# A nanobody against a Micromonosporaceae anti-anti-sigma regulatory factor

An arginine projecting from a helix is the most distinctive residue of this site, with acidic, aromatic and basic side chains of the starting nanobody gathered around it. The target is an anti-anti-sigma regulatory factor from Micromonosporaceae, possibly one domain of it. All structures and outcomes described here are computed predictions, judged at the interface, and none is measured.

Target: MPQTSDRQPSLVDIERGDDGTLVVVPHGTVGAEHAGPLRRILVQAFRRERPSLVILDLADVAAVDPINLGTLIAAGEIAADQRVPIYYDNPPPILAGQLAAAGIPHQHVRTTDS

Starting nanobody: QVKLEESGGGLVQAGGSLRLSCAASGSISSIDYMGWFRQAPGKEREFVADISLDFYVRYYADSVKGRFTIYRDNYKNTVYLQMNSLKPEDTAVYYCNAEDDDTGERYWGQGTQVTVSS

Computed backbone of the complex, before any changes:
């Protein structure tokens, strides 16, 4: 059985739905060193996948550096430019407050109680 | 040219696990993604998972989410697909795929059979 040394952690996992839904799942602490990579991942995902719906699943995000908060906000701008709906799902409370303060509409921030 | 060598297929009971491996060689500096597609008899080849080679982003088909994990070994130019909780509908020939995203060029392995018995 392979040990964890055969596995590499990813900054982002992306799930491709048959219906054109793209679920983007960042993991852990998104520090300043991830700013370039995170932006490139998001731009490539839109270009490569051309989704009809984007969900940023933020449940596994521990902390977000301010520059990467800007990148998450910019993902909404890219989606709007392409007329693609986007949702920010299950952000931790601090991040939810940051998204609201940045002007993300409340209906675009979703939380599951289940 | 890019050469892809697959291994790890076989017969397994439902609920079991397998790990597929794909080793890339040749002109691999232009490859942006490596991953897996599968094809069951009478069906079209379908995407399973891939991983970017420069920033470790991973893509999964919804049908395998939570059961399959793709990962790479930076030191061996090798990509792995860990397949857990296998179901009979996962039975297919699994093809390693490498993609040059700039040109759209894709390279394919010969395929490895995965058979999941109930």
């Amino acid at each position: 059985m392979p040990q964890t040394s055969d596995r590499q952690p990813s900054l982002v996992d992306i799930e491709r739905g048959d219906d054109g839904t793209l679920v983007v799942v960042p993991h852990g602490t998104v520090g300043a060193e991830h700013a370039g990579p995170l932006r490139r991942i998001l731009v490539q995902a839109f270009r490569r996948e051309r989704p009809s719906l984007v969900i940023l699943d933020l449940a596994d995000v521990a902390a977000v550096d301010p520059i990467n908060l800007g990148t998450l906000i910019a993902a909404g701008e890219i989606a709007a430019d392409q007329r693609v709906p986007i949702y920010y799902d299950n952000p931790p409370p601090i991040l939810a407050g940051q998204l609201a303060a940045a002007g993300i509409p409340h209906q675009h921030v979703r939380t599951t109680d289940s | 040219q890019v050469k892809l060598e697959e291994s790890g297929g076989g017969l397994v009971q439902a609920g079991g696990s397998l790990r597929l491996s794909c080793a890339a060689s040749g002109s691999i500096s232009s490859i942006d993604y490596m991953g897996w597609f599968r094809q069951a008899p009478g069906k079209e080849r379908e995407f399973v998972a891939d991983i970017s080679l420069d920033f470790y982003v991973r893509y999964y088909a919804d049908s395998v989410k939570g059961r399959f994990t793709i990962y790479r070994d930076n030191y061996k130019n090798t990509v792995y697909l860990q397949m857990n909780s296998l179901k009979p509908e996962d039975t297919a020939v699994y093809y390693c795929n490498a993609e040059d995203d700039d040109t759209g060029e894709r390279y394919w392995g010969q395929g490895t059979q995965v058979t999941v018995s109930s």

Numbering is sequential along each chain, with no antibody scheme applied. The arginine is target R48, which meets binder Y33, D50, E99 and R106. Beside its helix runs a strand, target V12 to R16, whose backbone pairs with binder R58, Y60 and D62. Each trial mutates the running best, initially the starting nanobody.

## CDR2 and its neighbours along the target strand

Trial 1 combines Y59F and E99W. Binder Y59 rests against target I14, R16 and E49, while E99, in CDR3, forms a salt bridge with target R48. The pair is predicted to be severely damaging, and no reliable pose emerges. Losing either the hydroxyl or the charge in this polar region could be responsible.

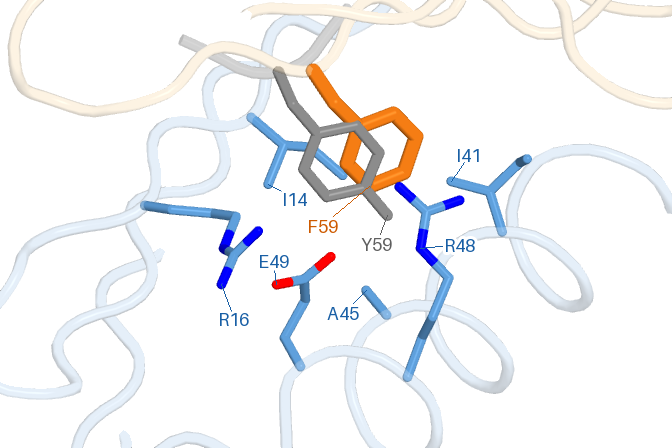
Y59F near target I14, R16, R48 and E49, with the old side chain gray, the new one orange and target residues blue. Throughout, dashed lines are the polar contacts of just the one model drawn; the description keeps to bonds found in a majority of the models.

In trial 2, Y56R accompanies R58K. Y56 only grazes target S10, L11 and V12. R58 hydrogen-bonds to target S10, forms a salt bridge with D13, and pairs its backbone with V12 and I14. The variant is predicted to bind far more weakly, with no dependable placement. Lysine may be a poor substitute for arginine here, but the mutations are not separated.

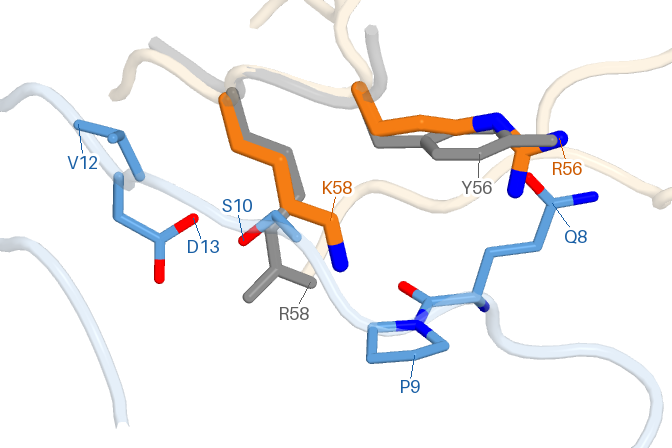
Y56R and R58K, overlaid on the earlier pose, near target S10, V12 and D13.

Trial 3 introduces Y33F and Y56P. Y33, in CDR1, hydrogen-bonds to target Q44 and lies against R48, whereas Y56 has only its glancing contacts. This combination is predicted to be advantageous and becomes the running best. F33 packs against Q44 and R48 without the hydrogen bond. P56 makes backbone hydrogen bonds with target L11 and V12 and contacts L11 and I41, which binder F55 now also reaches. Proline may hold the loop in a shape that extends the strand pairing, although its contribution is not isolated.

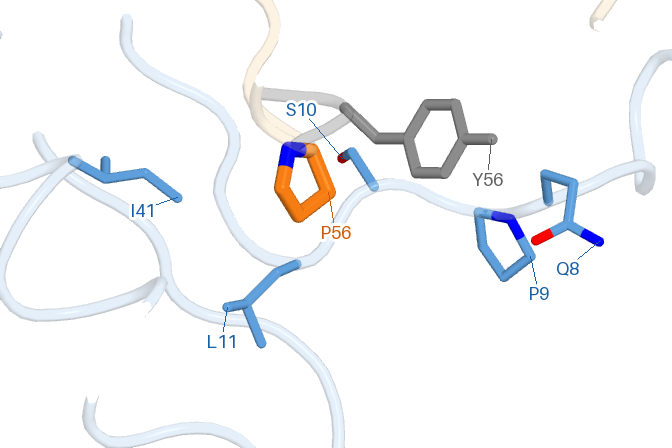
Y56P near target S10, L11 and I41.

Trial 4 pairs F55S with R58K. F55 covers target R40, I41 and Q44, and R58 engages the strand around target D13. The changes are predicted to be highly damaging, leaving the pose unresolved. Serine offers little surface to the helix, but R58K, shared with trial 2, is also a suspect.

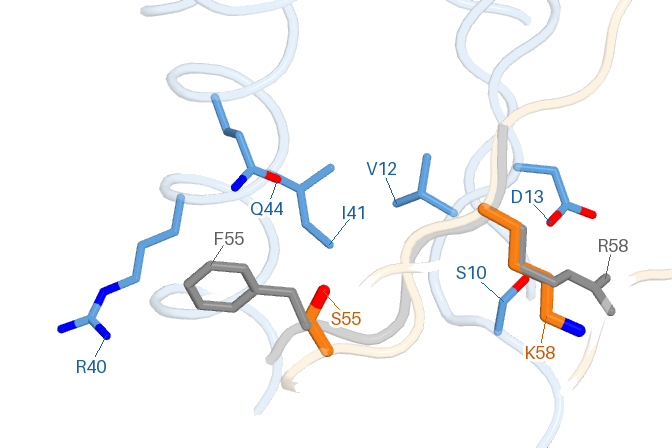
F55S and R58K, overlaid on the earlier pose, near target D13, R40, I41 and Q44.

## The helix face and the adjoining hydrophobic patch

Trial 5 makes the single mutation V57W, at a valine nestled among target V12, I14 and I41. The nanobody is predicted to bind much more weakly and finds no convincing pose. The space between strand and helix is probably too small for an indole.

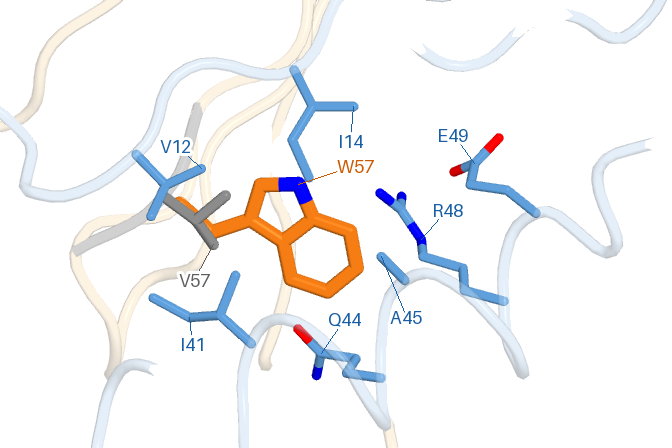
V57W, overlaid on the earlier pose, near target V12, I14 and I41.

F33L and D101L make up trial 6. F33 lies on target Q44 and R48, and D101, in CDR3, forms a salt bridge with target R47. Together they are predicted to be strongly damaging, and the complex cannot be modelled with confidence. Removing a ring and an acid plausibly leaves the helix arginines poorly matched, though their shares are unknown.

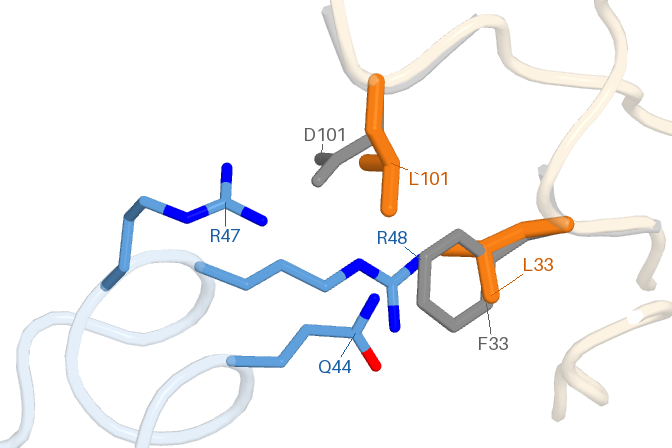
F33L and D101L, overlaid on the earlier pose, near target Q44, R47 and R48.

Trial 7 joins F33L to F55G, replacing the rings that cover target Q44 and R48, and R40, I41 and Q44, respectively. The variant is predicted to bind more weakly. The nanobody shifts, with L33 on target I41 and the G55 backbone hydrogen-bonded to H34. Binder D32 gains a salt bridge with target R40, S52 reaches P37, and F47 moves from R16 to R48. P56 loses its hold on target L11 and I41. The new contacts apparently do not make up for the original arrangement.

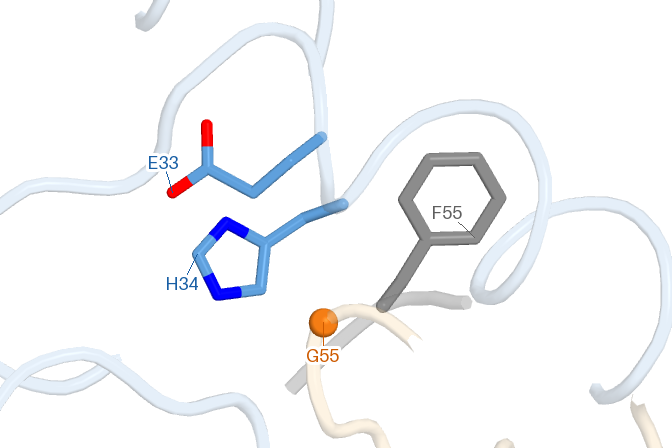
F55G near target E33 and H34, with the earlier binder overlaid on the variant's pose.

In trial 8, D50K reverses the charge of a CDR2 residue that forms a salt bridge with target R48. The mutation is predicted to be very damaging, and no trustworthy pose remains. Attraction to the arginine is likely replaced by repulsion.

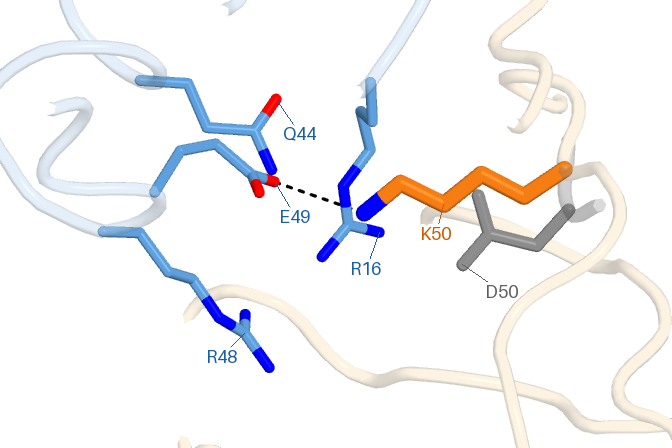
D50K near target R16, Q44, R48 and E49.

Trial 9 tests V57F at the contact with target V12, I14 and I41. Much weaker binding is predicted, without a settled pose. As with tryptophan, hydrophobicity does not seem to compensate for excess bulk.

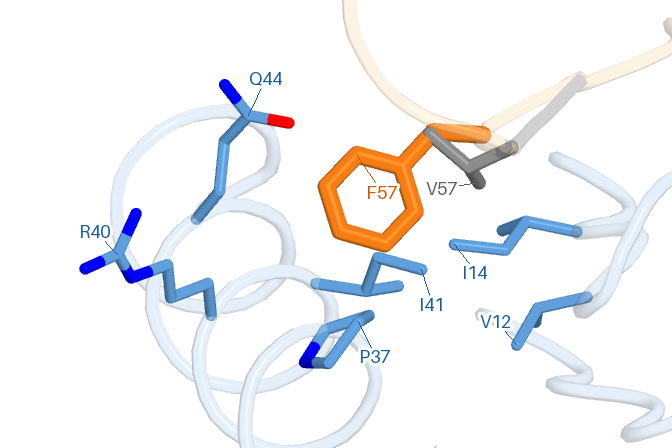
V57F, overlaid on the earlier pose, near target V12, I14 and I41.

## Strand and helix contacts of CDR1 and CDR2

Trial 10 brings together R58Y and Y59L. R58 engages target S10 and V12 through I14, and Y59 contacts I14, R16 and E49. The double mutant is predicted to bind far more weakly. It docks differently, with Y58 against target I67 and L59 against A35 and R39. This relocation suggests that the original side chains help to set the register along the strand.

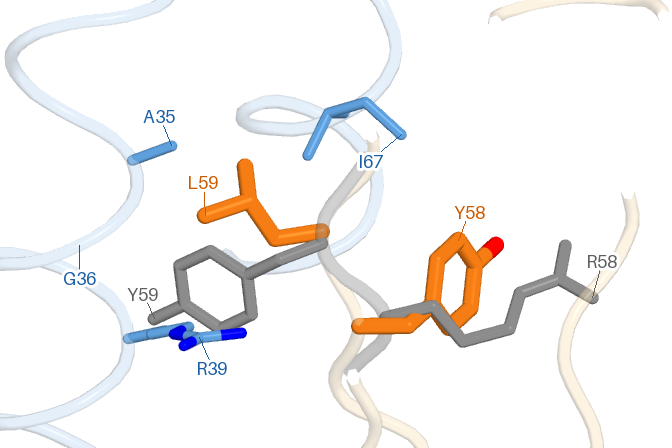
R58Y and Y59L near target A35, R39 and I67, with the earlier binder overlaid on the variant's pose.

Trial 11 enlarges the ring on target Q44 and R48 through F33W. This is predicted to be severely damaging, and the placement becomes uncertain. The position seems to accommodate a six-membered ring but not the larger indole.

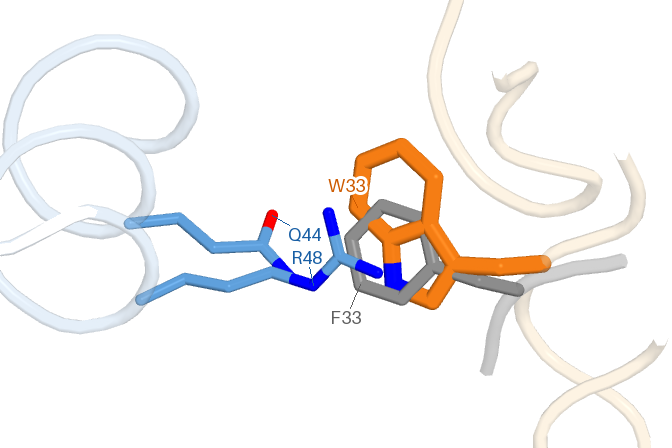
F33W near target Q44 and R48.

Trial 12 makes R58K alone, at the arginine that reaches target S10 and D13. The variant is predicted to bind much more weakly and has no reliable pose. Charge is evidently insufficient, perhaps because the flat guanidinium offers reach and hydrogen-bond geometry that lysine lacks. This mutation could account for trials 2 and 4, leaving Y56R and F55S unjudged.

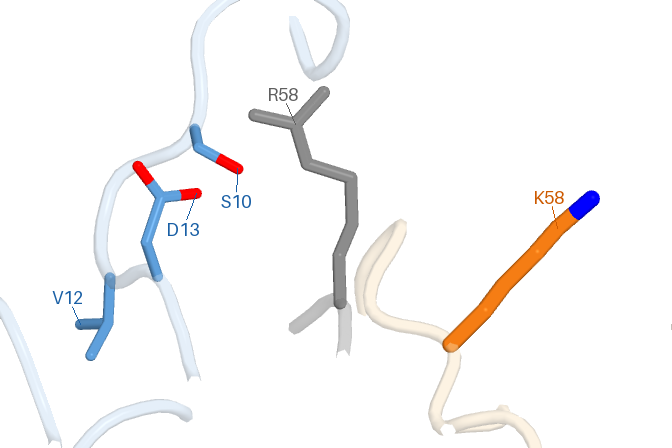
R58K near target S10, V12 and D13.

In trial 13, F33Y and F55Y add hydroxyls to the ring on target Q44 and R48 and the ring on R40, I41 and Q44. The resulting design is predicted to bind more tightly and becomes the running best, retaining P56. Y33 recovers the hydrogen bond to Q44, while Y55 keeps the contacts of phenylalanine. The restored bond is a plausible cause, but neither mutation is tested alone.

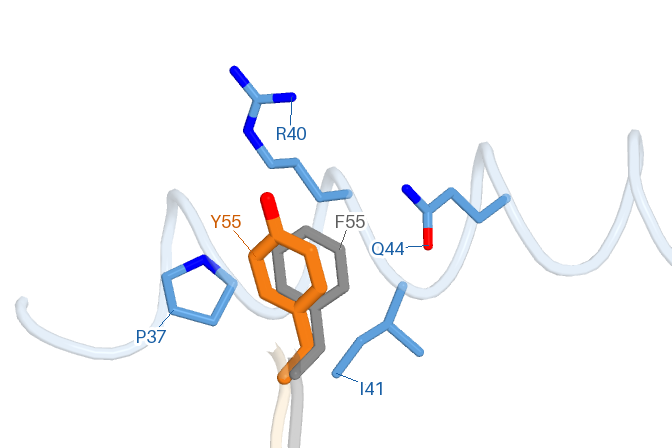
F55Y near target P37, R40, I41 and Q44.

Trial 14 combines Y33L and P56D. Y33 engages target Q44 and R48, and P56 contacts S10, L11 and I41 while pairing its backbone with L11 and V12. The pair is predicted to be highly damaging, with no credible pose. Leucine cannot hydrogen-bond through its side chain, and aspartate puts charge beside hydrophobic residues, so either may contribute.

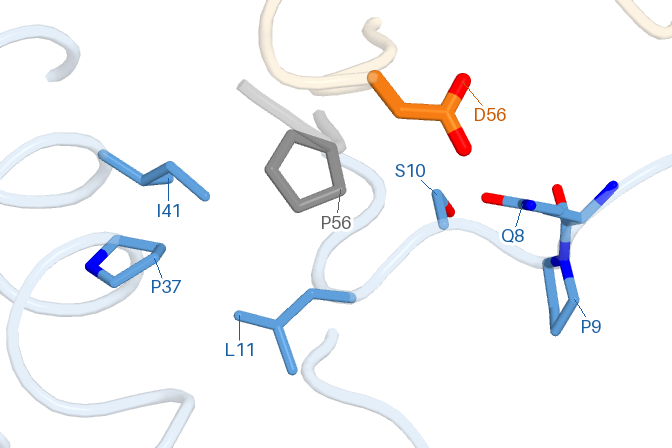
P56D, overlaid on the earlier pose, near target S10, L11 and I41.

Trial 15 alters the same contacts, on the helix and at the start of the strand, with Y33R and P56A. Far weaker binding is predicted, and the pose is again unresolved. Arginine may repel target R48, and alanine may loosen the loop.

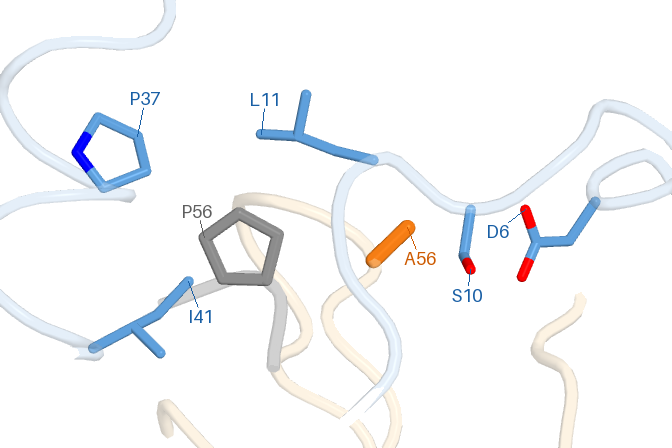
P56A near target S10, L11, P37 and I41.

## The CDR2 loop between strand and helix

Trial 16, V57I, adds one carbon to the side chain that touches target V12, I14 and I41. It is predicted to be strongly damaging. I57 keeps I14 and I41 but loses V12, and binder R58 loses its hydrogen bond to target S10. These modest changes do not fully explain so large an effect, though a tight size limit fits all three replacements of V57.

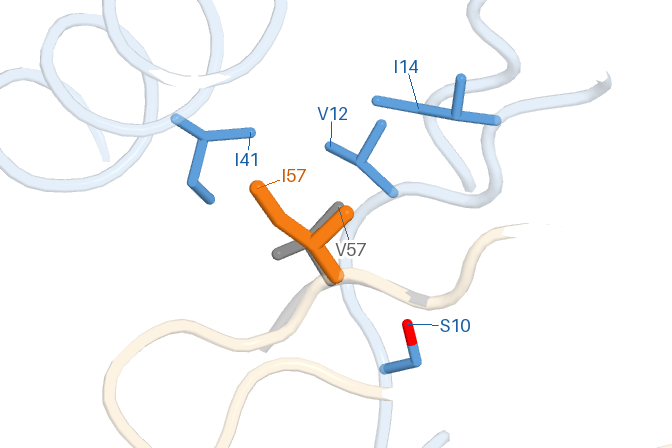
V57I near target S10, V12, I14 and I41.

In trial 17, P56Q replaces the proline that lies against target S10, L11 and I41 and pairs with the L11 and V12 backbone. The nanobody is predicted to bind more weakly. Q56 merely brushes target Q8, S10 and V12, and binder R58 gives up S10 while gaining packing against D13. This single mutation supports the inference that proline organizes the pairing.

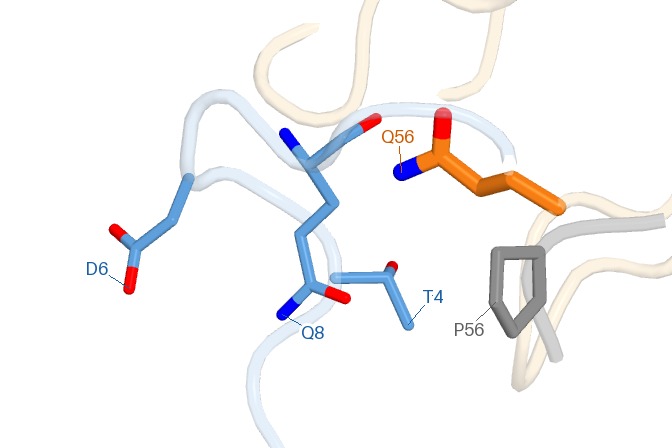
P56Q near target T4, D6 and Q8, with the earlier binder overlaid on the variant's pose.

Trial 18 applies R58T to the residue that contacts target S10 and forms the salt bridge with D13. The change is predicted to be very damaging, and no dependable pose is found. Threonine generally suits strands, but like the other replacements it lacks the guanidinium that this position appears to need.

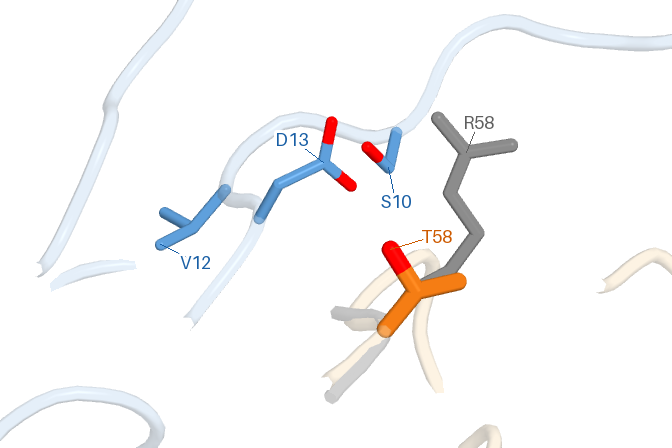
R58T, overlaid on the earlier pose, near target S10, V12 and D13.

Trial 19 introduces Y55E, where the tyrosine covers target R40, I41 and Q44. The mutation is predicted to be advantageous and is carried forward. E55 no longer contacts Q44, but it still packs against R40 and I41 and adds a salt bridge with R40. Glutamate probably preserves enough nonpolar contact through its methylenes while complementing the arginine's charge.

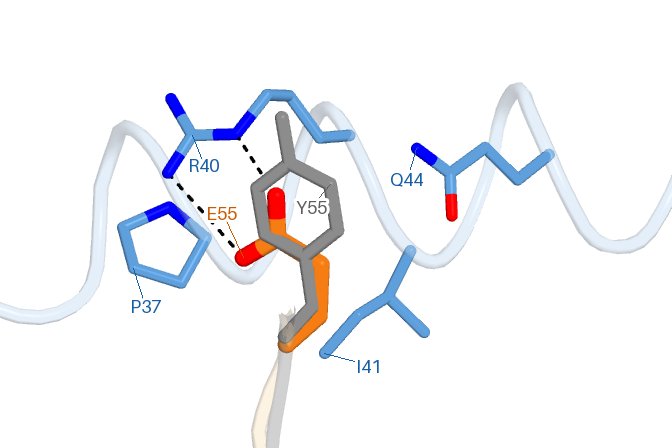
Y55E near target P37, R40, I41 and Q44.

## The complete interface

The overall best is the design from trial 19. It differs from the start by F55E and Y56P, since position 33 has returned to tyrosine. It is predicted to bind far more tightly than the starting nanobody, with a confidently modelled interface.

Final nanobody: QVKLEESGGGLVQAGGSLRLSCAASGSISSIDYMGWFRQAPGKEREFVADISLDEPVRYYADSVKGRFTIYRDNYKNTVYLQMNSLKPEDTAVYYCNAEDDDTGERYWGQGTQVTVSS

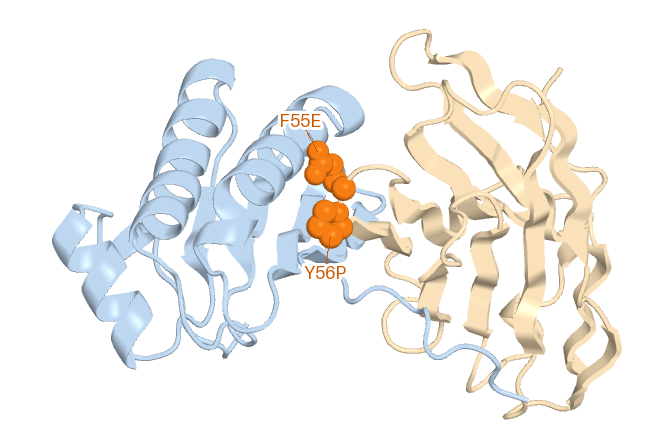
The final complex, with the target pale blue, the binder pale orange and the side chains that differ from the start as orange spheres.

Along the target strand, the predictions favor backbone pairing from L11 to R16, with binder proline at 56, valine at 57 and arginine at 58. The valine fits against target V12, I14 and I41, and the arginine pairs with D13. Its hydrogen bond to S10 is absent from the final model and so appears dispensable. Binder Y59 and the framework contacts, including K65 with target E15, persist but are not tested individually.

On the helix, the predictions favor acids facing the arginines: binder E55 opposite target R40 and D50 opposite R48. Binder E99 and D101 also form salt bridges, with R48 and R47, although each is mutated only in combination. Position 33 suits a six-membered aromatic ring, probably best a tyrosine that can hydrogen-bond to target Q44.

The predictions disfavor anything larger than valine at 57, tryptophan at 33, positive charge at 50, and loss of P56 or R58. Even the conservative V57I and R58K carry large predicted penalties.